How does a binder grip a surface where acidic and polar side chains surround a few greasy patches? It has to cover those patches without burying charges or hydrogen-bonding groups unpartnered. That is the problem posed by this site, built from loops and helices, on a DUF4352 domain-containing protein from Actinomycetes. The binder is a nanobody, numbered sequentially along its chain rather than by an antibody scheme. All structures and changes in binding here are predictions, not measurements.

Target: MPDVSACKGLAAIALGMSALTACGSEPNETSPAPSDTSPSTSRTNTTTPGAPPGAKVLGTPRKGQPFTLTTTYTDTPEPTKLQITVTSVTCGKPLDKSVLAYAASSIGTSTPTPKPESGKQYCVVVLDTVNIGNREIIWDTTDTVSLNVGATRYTQSQDDANHAGDYGQYLASKGRTGPSFGLNPGSKGPAPGVFQIPAGSTPSTLWVTSGTAIETIDGIEPGYLVKLS

Starting nanobody: EVQLVESGGGLVQAGGSLRLSCAASGSTIENQKTGWYRQAPGKQRVVVASIKREDWTFYSNSVKGRFTISRDNAKNTVYLQMNSLKPEDTAVYYCWLITKKKGLYWGQGTQVTVSS

Predicted complex (target, then binder):
Amino acid sequence: MPDVSACKGLAAIALGMSALTACGSEPNETSPAPSDTSPSTSRTNTTTPGAPPGAKVLGTPRKGQPFTLTTTYTDTPEPTKLQITVTSVTCGKPLDKSVLAYAASSIGTSTPTPKPESGKQYCVVVLDTVNIGNREIIWDTTDTVSLNVGATRYTQSQDDANHAGDYGQYLASKGRTGPSFGLNPGSKGPAPGVFQIPAGSTPSTLWVTSGTAIETIDGIEPGYLVKLS
Amino acid sequence: EVQLVESGGGLVQAGGSLRLSCAASGSTIENQKTGWYRQAPGKQRVVVASIKREDWTFYSNSVKGRFTISRDNAKNTVYLQMNSLKPEDTAVYYCWLITKKKGLYWGQGTQVTVSS
């Protein structure tokens, strides 16, 4: 919908309709007050490994466990509610040749064979998303997610984010359109991410936010620290 | 109040070019996330191009190589240069802006029609 300033749940007509299954989402979210950080002290989560320094940790779900990003934008009181589940993290393999071929054929070029930076490996992350709110959602992993090895946070480079976009468009060609394409209320789809981390390392967590993975005008964006095994 | 006003749409023959503009007021566009979506008749609204902080750009595969997104911070304006237009580019084009203050804003849209 183009008019956000007066929005009262005005729905975009999103037809090309597949038979969307009703979401079985749970209305309850884990409150950030009882964080998974140490219960022996008051809230001193400013140094939680994998979270930006000073960031509020809203929860520590495991891979496969859903959590909800709720964002109230300053231009309207209607919040967005995006339910997210991290479904896969695959490291140490080349980028998917079908994805690369699809992207190349779409622009009439030969299929590339990208390689990670020396000493690095690719990790492809897939998050399943469900819009459980009343507003269209735009969200992608470009600058809202970091893949962490212990305390070290890895973000997507521009080239890697472009590869993640290629994954998203490939999945959309298979009927799996996600929030980077505008996700209407009740709709669902994947949000891919592509990262590089040191070769041979294993990522420990994924930091997931509703906005910038690093900061906002009000400080460091709060987020979820997803445990990856 | 933040407002986005699109202009530059119109009727053009296939193979032609158009330049869309999105003038922002009430907020700067410098170091903010902004971009373009389009909605073709009977279709879902889909991403066309975006420009992020530090001028990272993203293009959908259907427009990559033909369209260029840019911004002019002094004019507080985002542009979409559309070359080699095809009938399938016919749509209403919307600009959007996400500010560091968690503002999400949309323009009213501008019609682009590409005739064969």

Each variant is made from the running best, initially the starting nanobody, and compared with it.

## Variant 1: position 104

With glycine in place of Leu104 in CDR3, predicted affinity comes out behind the running best. The leucine rests against the target's Tyr73, while glycine offers only backbone hydrogen bonds to the target's Thr74. The binder moves, and its Lys64 and Lys102 lose salt bridges. The new bonds apparently do not repay the lost nonpolar contact and added loop flexibility. Leucine stays.

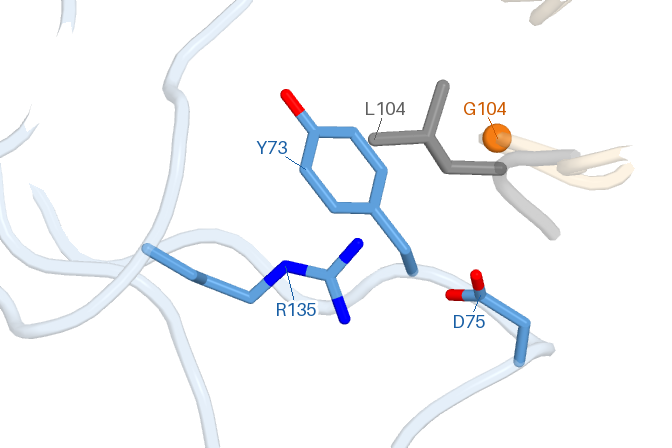
Glycine in place of Leu104 near the target's Tyr73, Asp75 and Arg135, with the old side chain gray, the new residue orange and target residues blue. Only one of the repeated predictions is pictured each time, with dashes for its possible hydrogen bonds; the text follows the consensus of the predictions, so the two can differ.

## Variant 2: positions 59 and 102

With serine in place of Tyr59 in CDR2 and methionine in place of Lys102 in CDR3, modelled binding is about equal to the running best. The tyrosine only grazes the target's Gln169, and serine makes no lasting contact. Methionine keeps the backbone hydrogen bond to the target's Thr74, but trades the Tyr73 contact and Glu221 salt bridge for packing against Gly211 and Thr212. That may be a fair exchange. Neither change is kept.

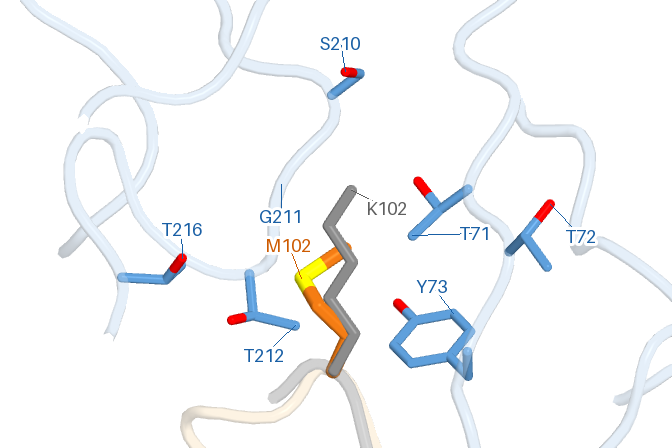
Methionine in place of Lys102, with the target's Tyr73, Gly211 and Thr212.

## Variant 3: positions 33 and 56

Valine in place of Lys33 in CDR1, together with tyrosine in place of Trp56 in CDR2, is expected to make the nanobody bind no differently. Valine gives up a salt bridge to the target's Asp143. As the binder resettles, position 56 leaves the target's Thr142, Ser157 and Gln158 and hydrogen-bonds to Asn162 and Asp166. A loss and a gain may cancel, though the pair cannot show this. Both changes are dropped.

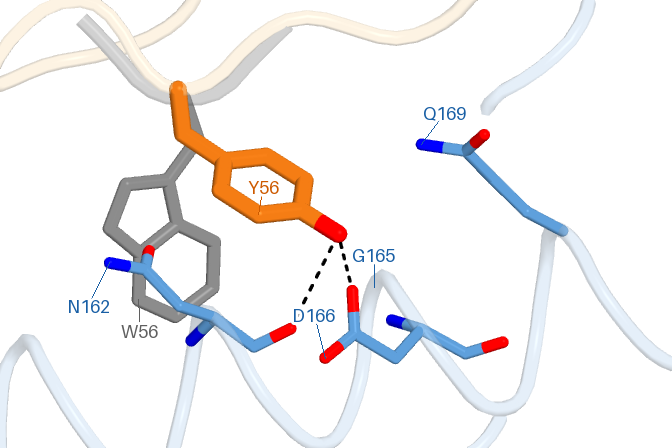
Tyrosine in place of Trp56 by the target's Asn162, Gly165 and Asp166, with the old binder laid onto the new pose.

## Variant 4: position 56

The computed affinity of the variant with lysine in place of Trp56 falls behind the running best. The CDR2 tryptophan lies across the target's Thr142, Ser157 and Gln158, whereas lysine just brushes Gln158 and the binder shifts. A flexible, charged chain probably covers this patch poorly, and it finds no salt bridge in return. Tryptophan stays.

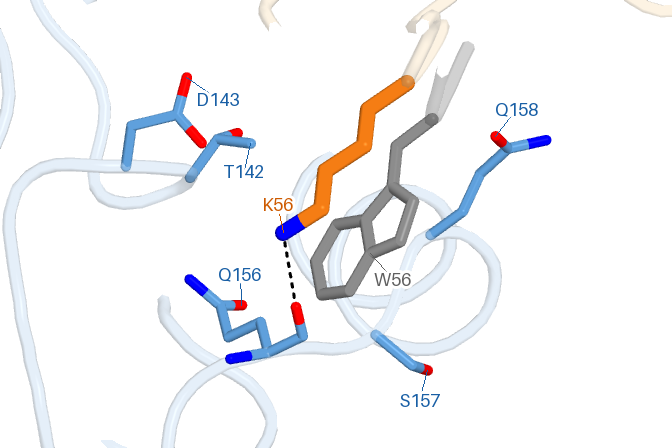
Lysine in place of Trp56, with the target's Thr142, Ser157 and Gln158.

## Variant 5: positions 54 and 100

With asparagine in place of Glu54 in CDR2 and arginine in place of Lys100 in CDR3, predicted binding is stronger than for the running best. Neither residue at 54 holds a steady contact. Lys100 has a backbone hydrogen bond to the target's Ile217, while arginine only skims Thr216 and Ile217. Elsewhere, the binder's Trp96 and Ile98 settle against the target's Ile138. Removing a negative charge near an acidic surface may help, but neither change can be credited alone. Both carry forward into the new running best.

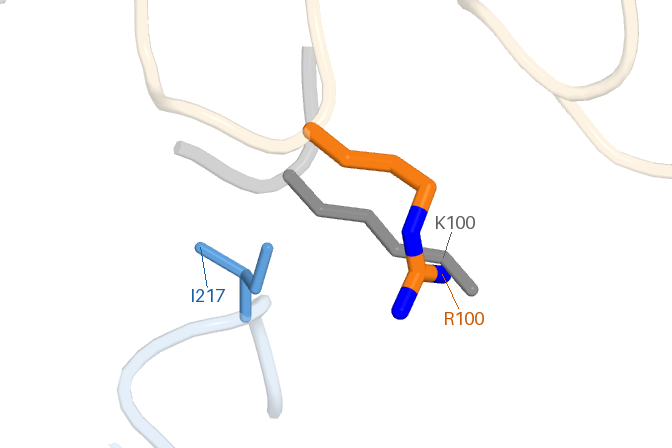
Arginine in place of Lys100, beside the target's Ile217.

## Variant 6: position 56

Isoleucine in place of Trp56 is predicted to make the nanobody bind worse. Tryptophan here touches the target's Ser157 and Gln158, and isoleucine reaches only Gln158. The binder shifts, and its Lys52 leaves the target's Thr142. In this arrangement, the smaller side chain seems to cover too little of the patch. The change is set aside.

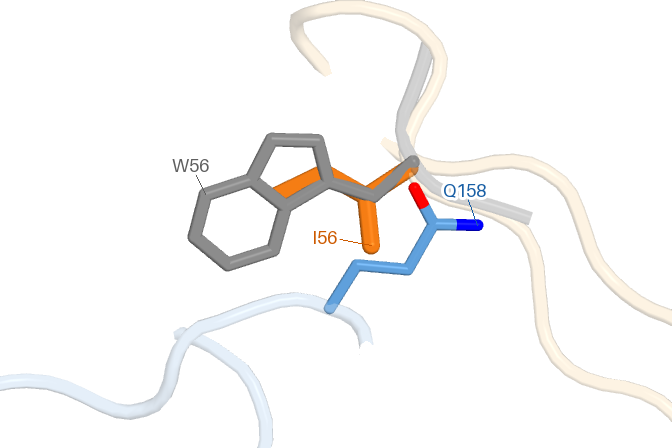
Isoleucine in place of Trp56 by the target's Gln158, with the old binder laid onto the new pose.

## Variant 7: position 58

For the variant with glycine in place of Phe58 in CDR2, modelled affinity comes out far behind the running best. The phenyl ring sits against the target's Thr142, Ala161 and Asn162. Glycine retains only a glancing contact with the target's Phe181, and the binder moves. Removing the ring probably leaves a gap where it had excluded water. Phenylalanine stays.

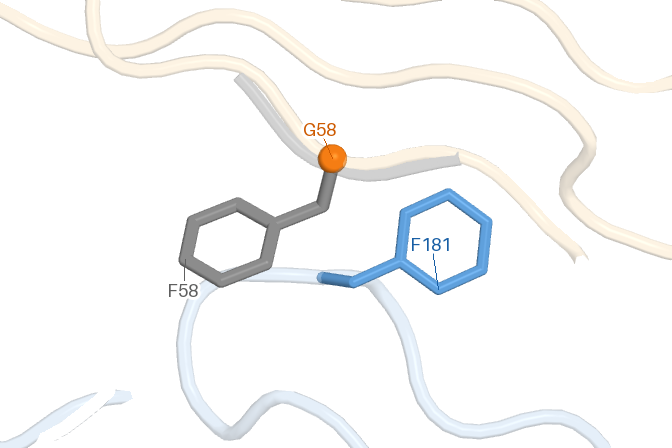
Glycine in place of Phe58 near the target's Phe181, with the old binder laid onto the new pose.

## Variant 8: position 102

With arginine in place of Lys102, computed binding is about level with the running best. Both CDR3 residues bond through the backbone to the target's Thr74, touch Thr212 and form salt bridges with Asp218 and Glu221. Arginine adds a contact with the target's Tyr73, but the two cations appear to do much the same job. Lysine is retained.

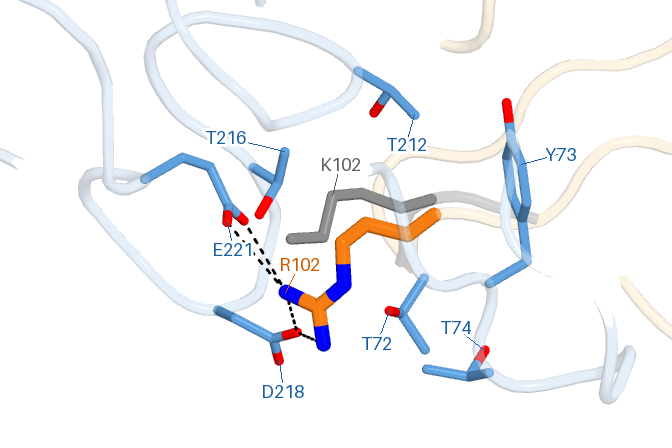
Arginine in place of Lys102 among the target's Tyr73, Thr212, Asp218 and Glu221, with the old binder laid onto the new pose.

## Variant 9: position 105

Lysine in place of Tyr105 in CDR3 is expected to make the nanobody bind far better. Tyrosine leans on the target's Asp75, while lysine has no lasting partner. The binder repositions: its Tyr37 hydrogen-bonds to the backbone of the target's Gly182, and its Arg53 to that of Gly211, though other bonds are lost. The contacts do not explain so large a gain. Added positive charge near an acidic loop, or room freed by losing the ring, may contribute. This becomes the running best.

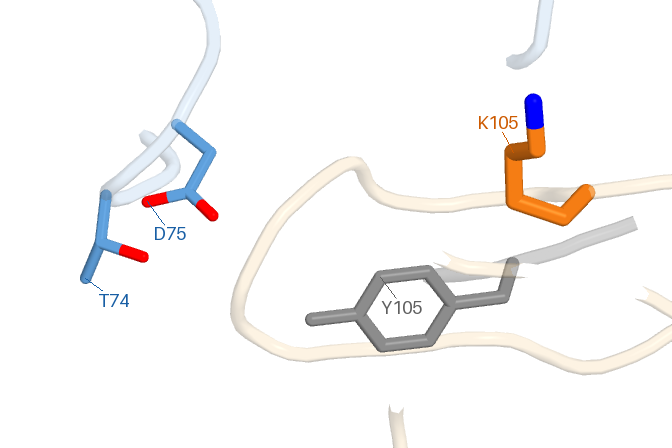
Lysine in place of Tyr105, with the target's Thr74 and Asp75.

## Variant 10: positions 58 and 101

The predicted affinity of the variant with isoleucine in place of Phe58 and leucine in place of Lys101 lands far behind the running best. Phenylalanine rests on the target's Ala161, which isoleucine scarcely reaches. In CDR3, lysine lies along the target's Asp75 and bonds to its backbone, whereas leucine bonds to Thr74 instead. Poorer packing and the loss of a cation beside an acid could both cost binding. Neither change is kept.

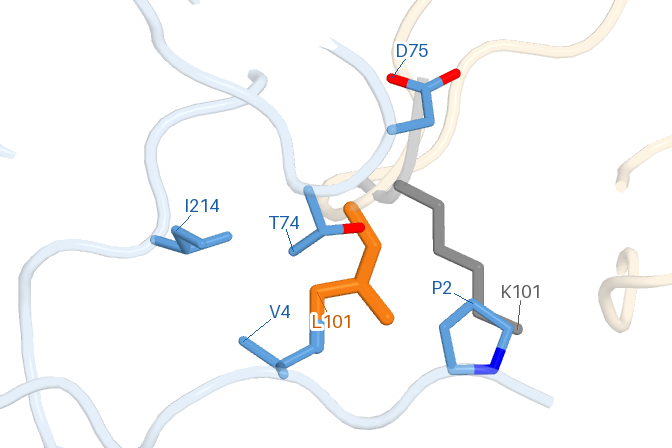
Leucine in place of Lys101, with the target's Thr74 and Asp75.

## Variant 11: position 52

With phenylalanine in place of Lys52 in CDR2, modelled binding roughly matches the running best. A salt bridge to the target's Asp140 gives way to ring contact with Thr142, and CDR3 rearranges some contacts. Nonpolar packing seems able to stand in for the ion pair here. Lysine stays.

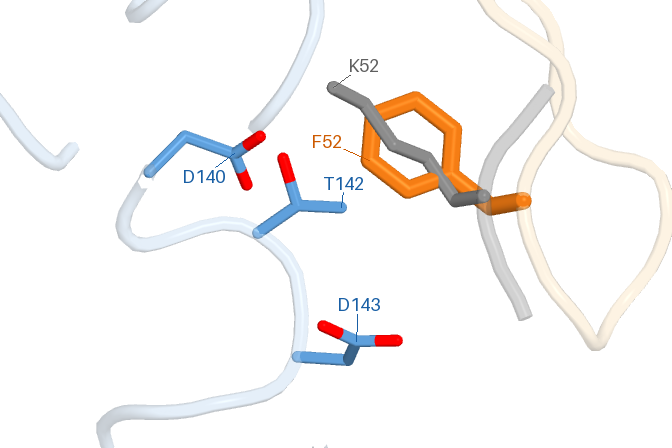
Phenylalanine in place of Lys52, with the target's Asp140, Thr142 and Asp143.

## Variant 12: positions 58 and 100

Leucine in place of Phe58, along with isoleucine in place of Arg100, is predicted to weaken binding. Leucine keeps the contact with the target's Ala161 and adds Asn162. Isoleucine preserves the backbone bond to the target's Thr74 but loses arginine's salt bridge to Glu215, and the binder's Arg53 loses one to Asp143. The missing ion pairs or the missing ring could be responsible. Both changes are dropped.

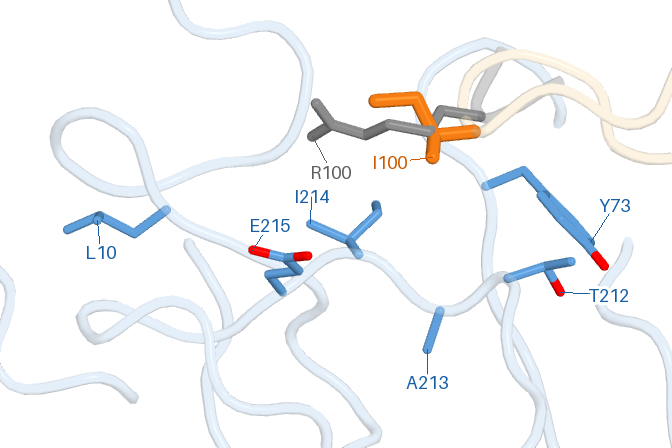
Isoleucine in place of Arg100, with the target's Tyr73, Thr212 and Glu215.

## Variant 13: position 56

With isoleucine in place of Trp56, now alongside Lys105, computed affinity comes out ahead of the running best. Isoleucine gives up tryptophan's contact with the target's Ala161 but holds Thr142, Ser157 and Gln158. The binder's Arg53 and Thr57 gain backbone hydrogen bonds to the target's Asp143 and Gln158, respectively, suggesting that a compact side chain lets CDR2 draw closer. The same change is unfavorable in variant 6, which differs only in having Tyr105, so its value appears to depend on how the binder sits. It carries forward.

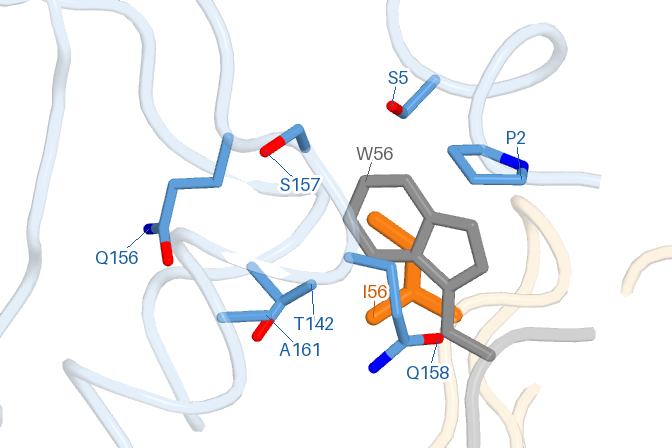
Isoleucine in place of Trp56, with the target's Thr142, Ser157, Gln158 and Ala161.

## Variant 14: position 101

With arginine in place of Lys101, predicted binding is about the same as for the running best. Both lie against the target's Asp75 and bond to its backbone, and arginine adds a backbone bond to Thr74. Either long cation seems to suit this spot. Lysine is retained.

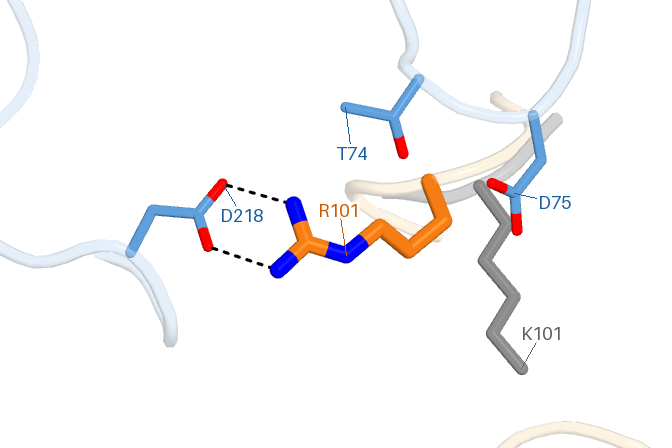
Arginine in place of Lys101, with the target's Thr74, Asp75 and Asp218.

## What the target wants

The best design overall is variant 13, carrying Asn54, Ile56, Arg100 and Lys105. It is predicted to bind far better than the start, with a confidently modelled interface.

Final nanobody: EVQLVESGGGLVQAGGSLRLSCAASGSTIENQKTGWYRQAPGKQRVVVASIKRNDITFYSNSVKGRFTISRDNAKNTVYLQMNSLKPEDTAVYYCWLITRKKGLKWGQGTQVTVSS

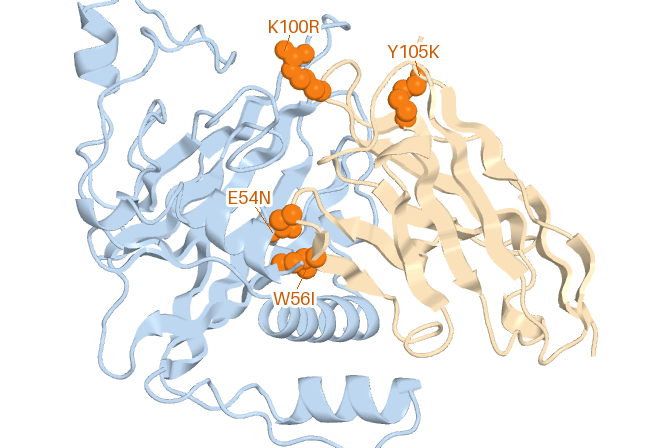
The final complex, with the target pale blue, the binder pale orange and side chains that differ from the start as orange spheres.

The predictions favor nonpolar cover for the target's Ile138 and Phe181, supplied by the binder's Tyr37, Val47, Trp96, Ile98, Leu104 and Trp106, though only Leu104 is tested. They favor phenylalanine at binder position 58, against the target's helix around Ala161 to Gln169. Position 56 needs to cover the target's Thr142, Ser157 and Gln158, which isoleucine does well once Lys105 is present.

The target's acids appear to welcome positive charge. The binder's Lys33, Lys52, Lys64 and Arg100 pair with Asp143, Asp140, Asp166 and Asp218, respectively, although the ion pair at 52 is replaceable. Lysine and arginine serve equally at 101 and 102, and lysine is strongly favored over tyrosine at 105.

The predictions argue against glycine at 58 or 104, lysine at 56, and replacing Phe58 with an aliphatic residue while also removing a CDR3 cation.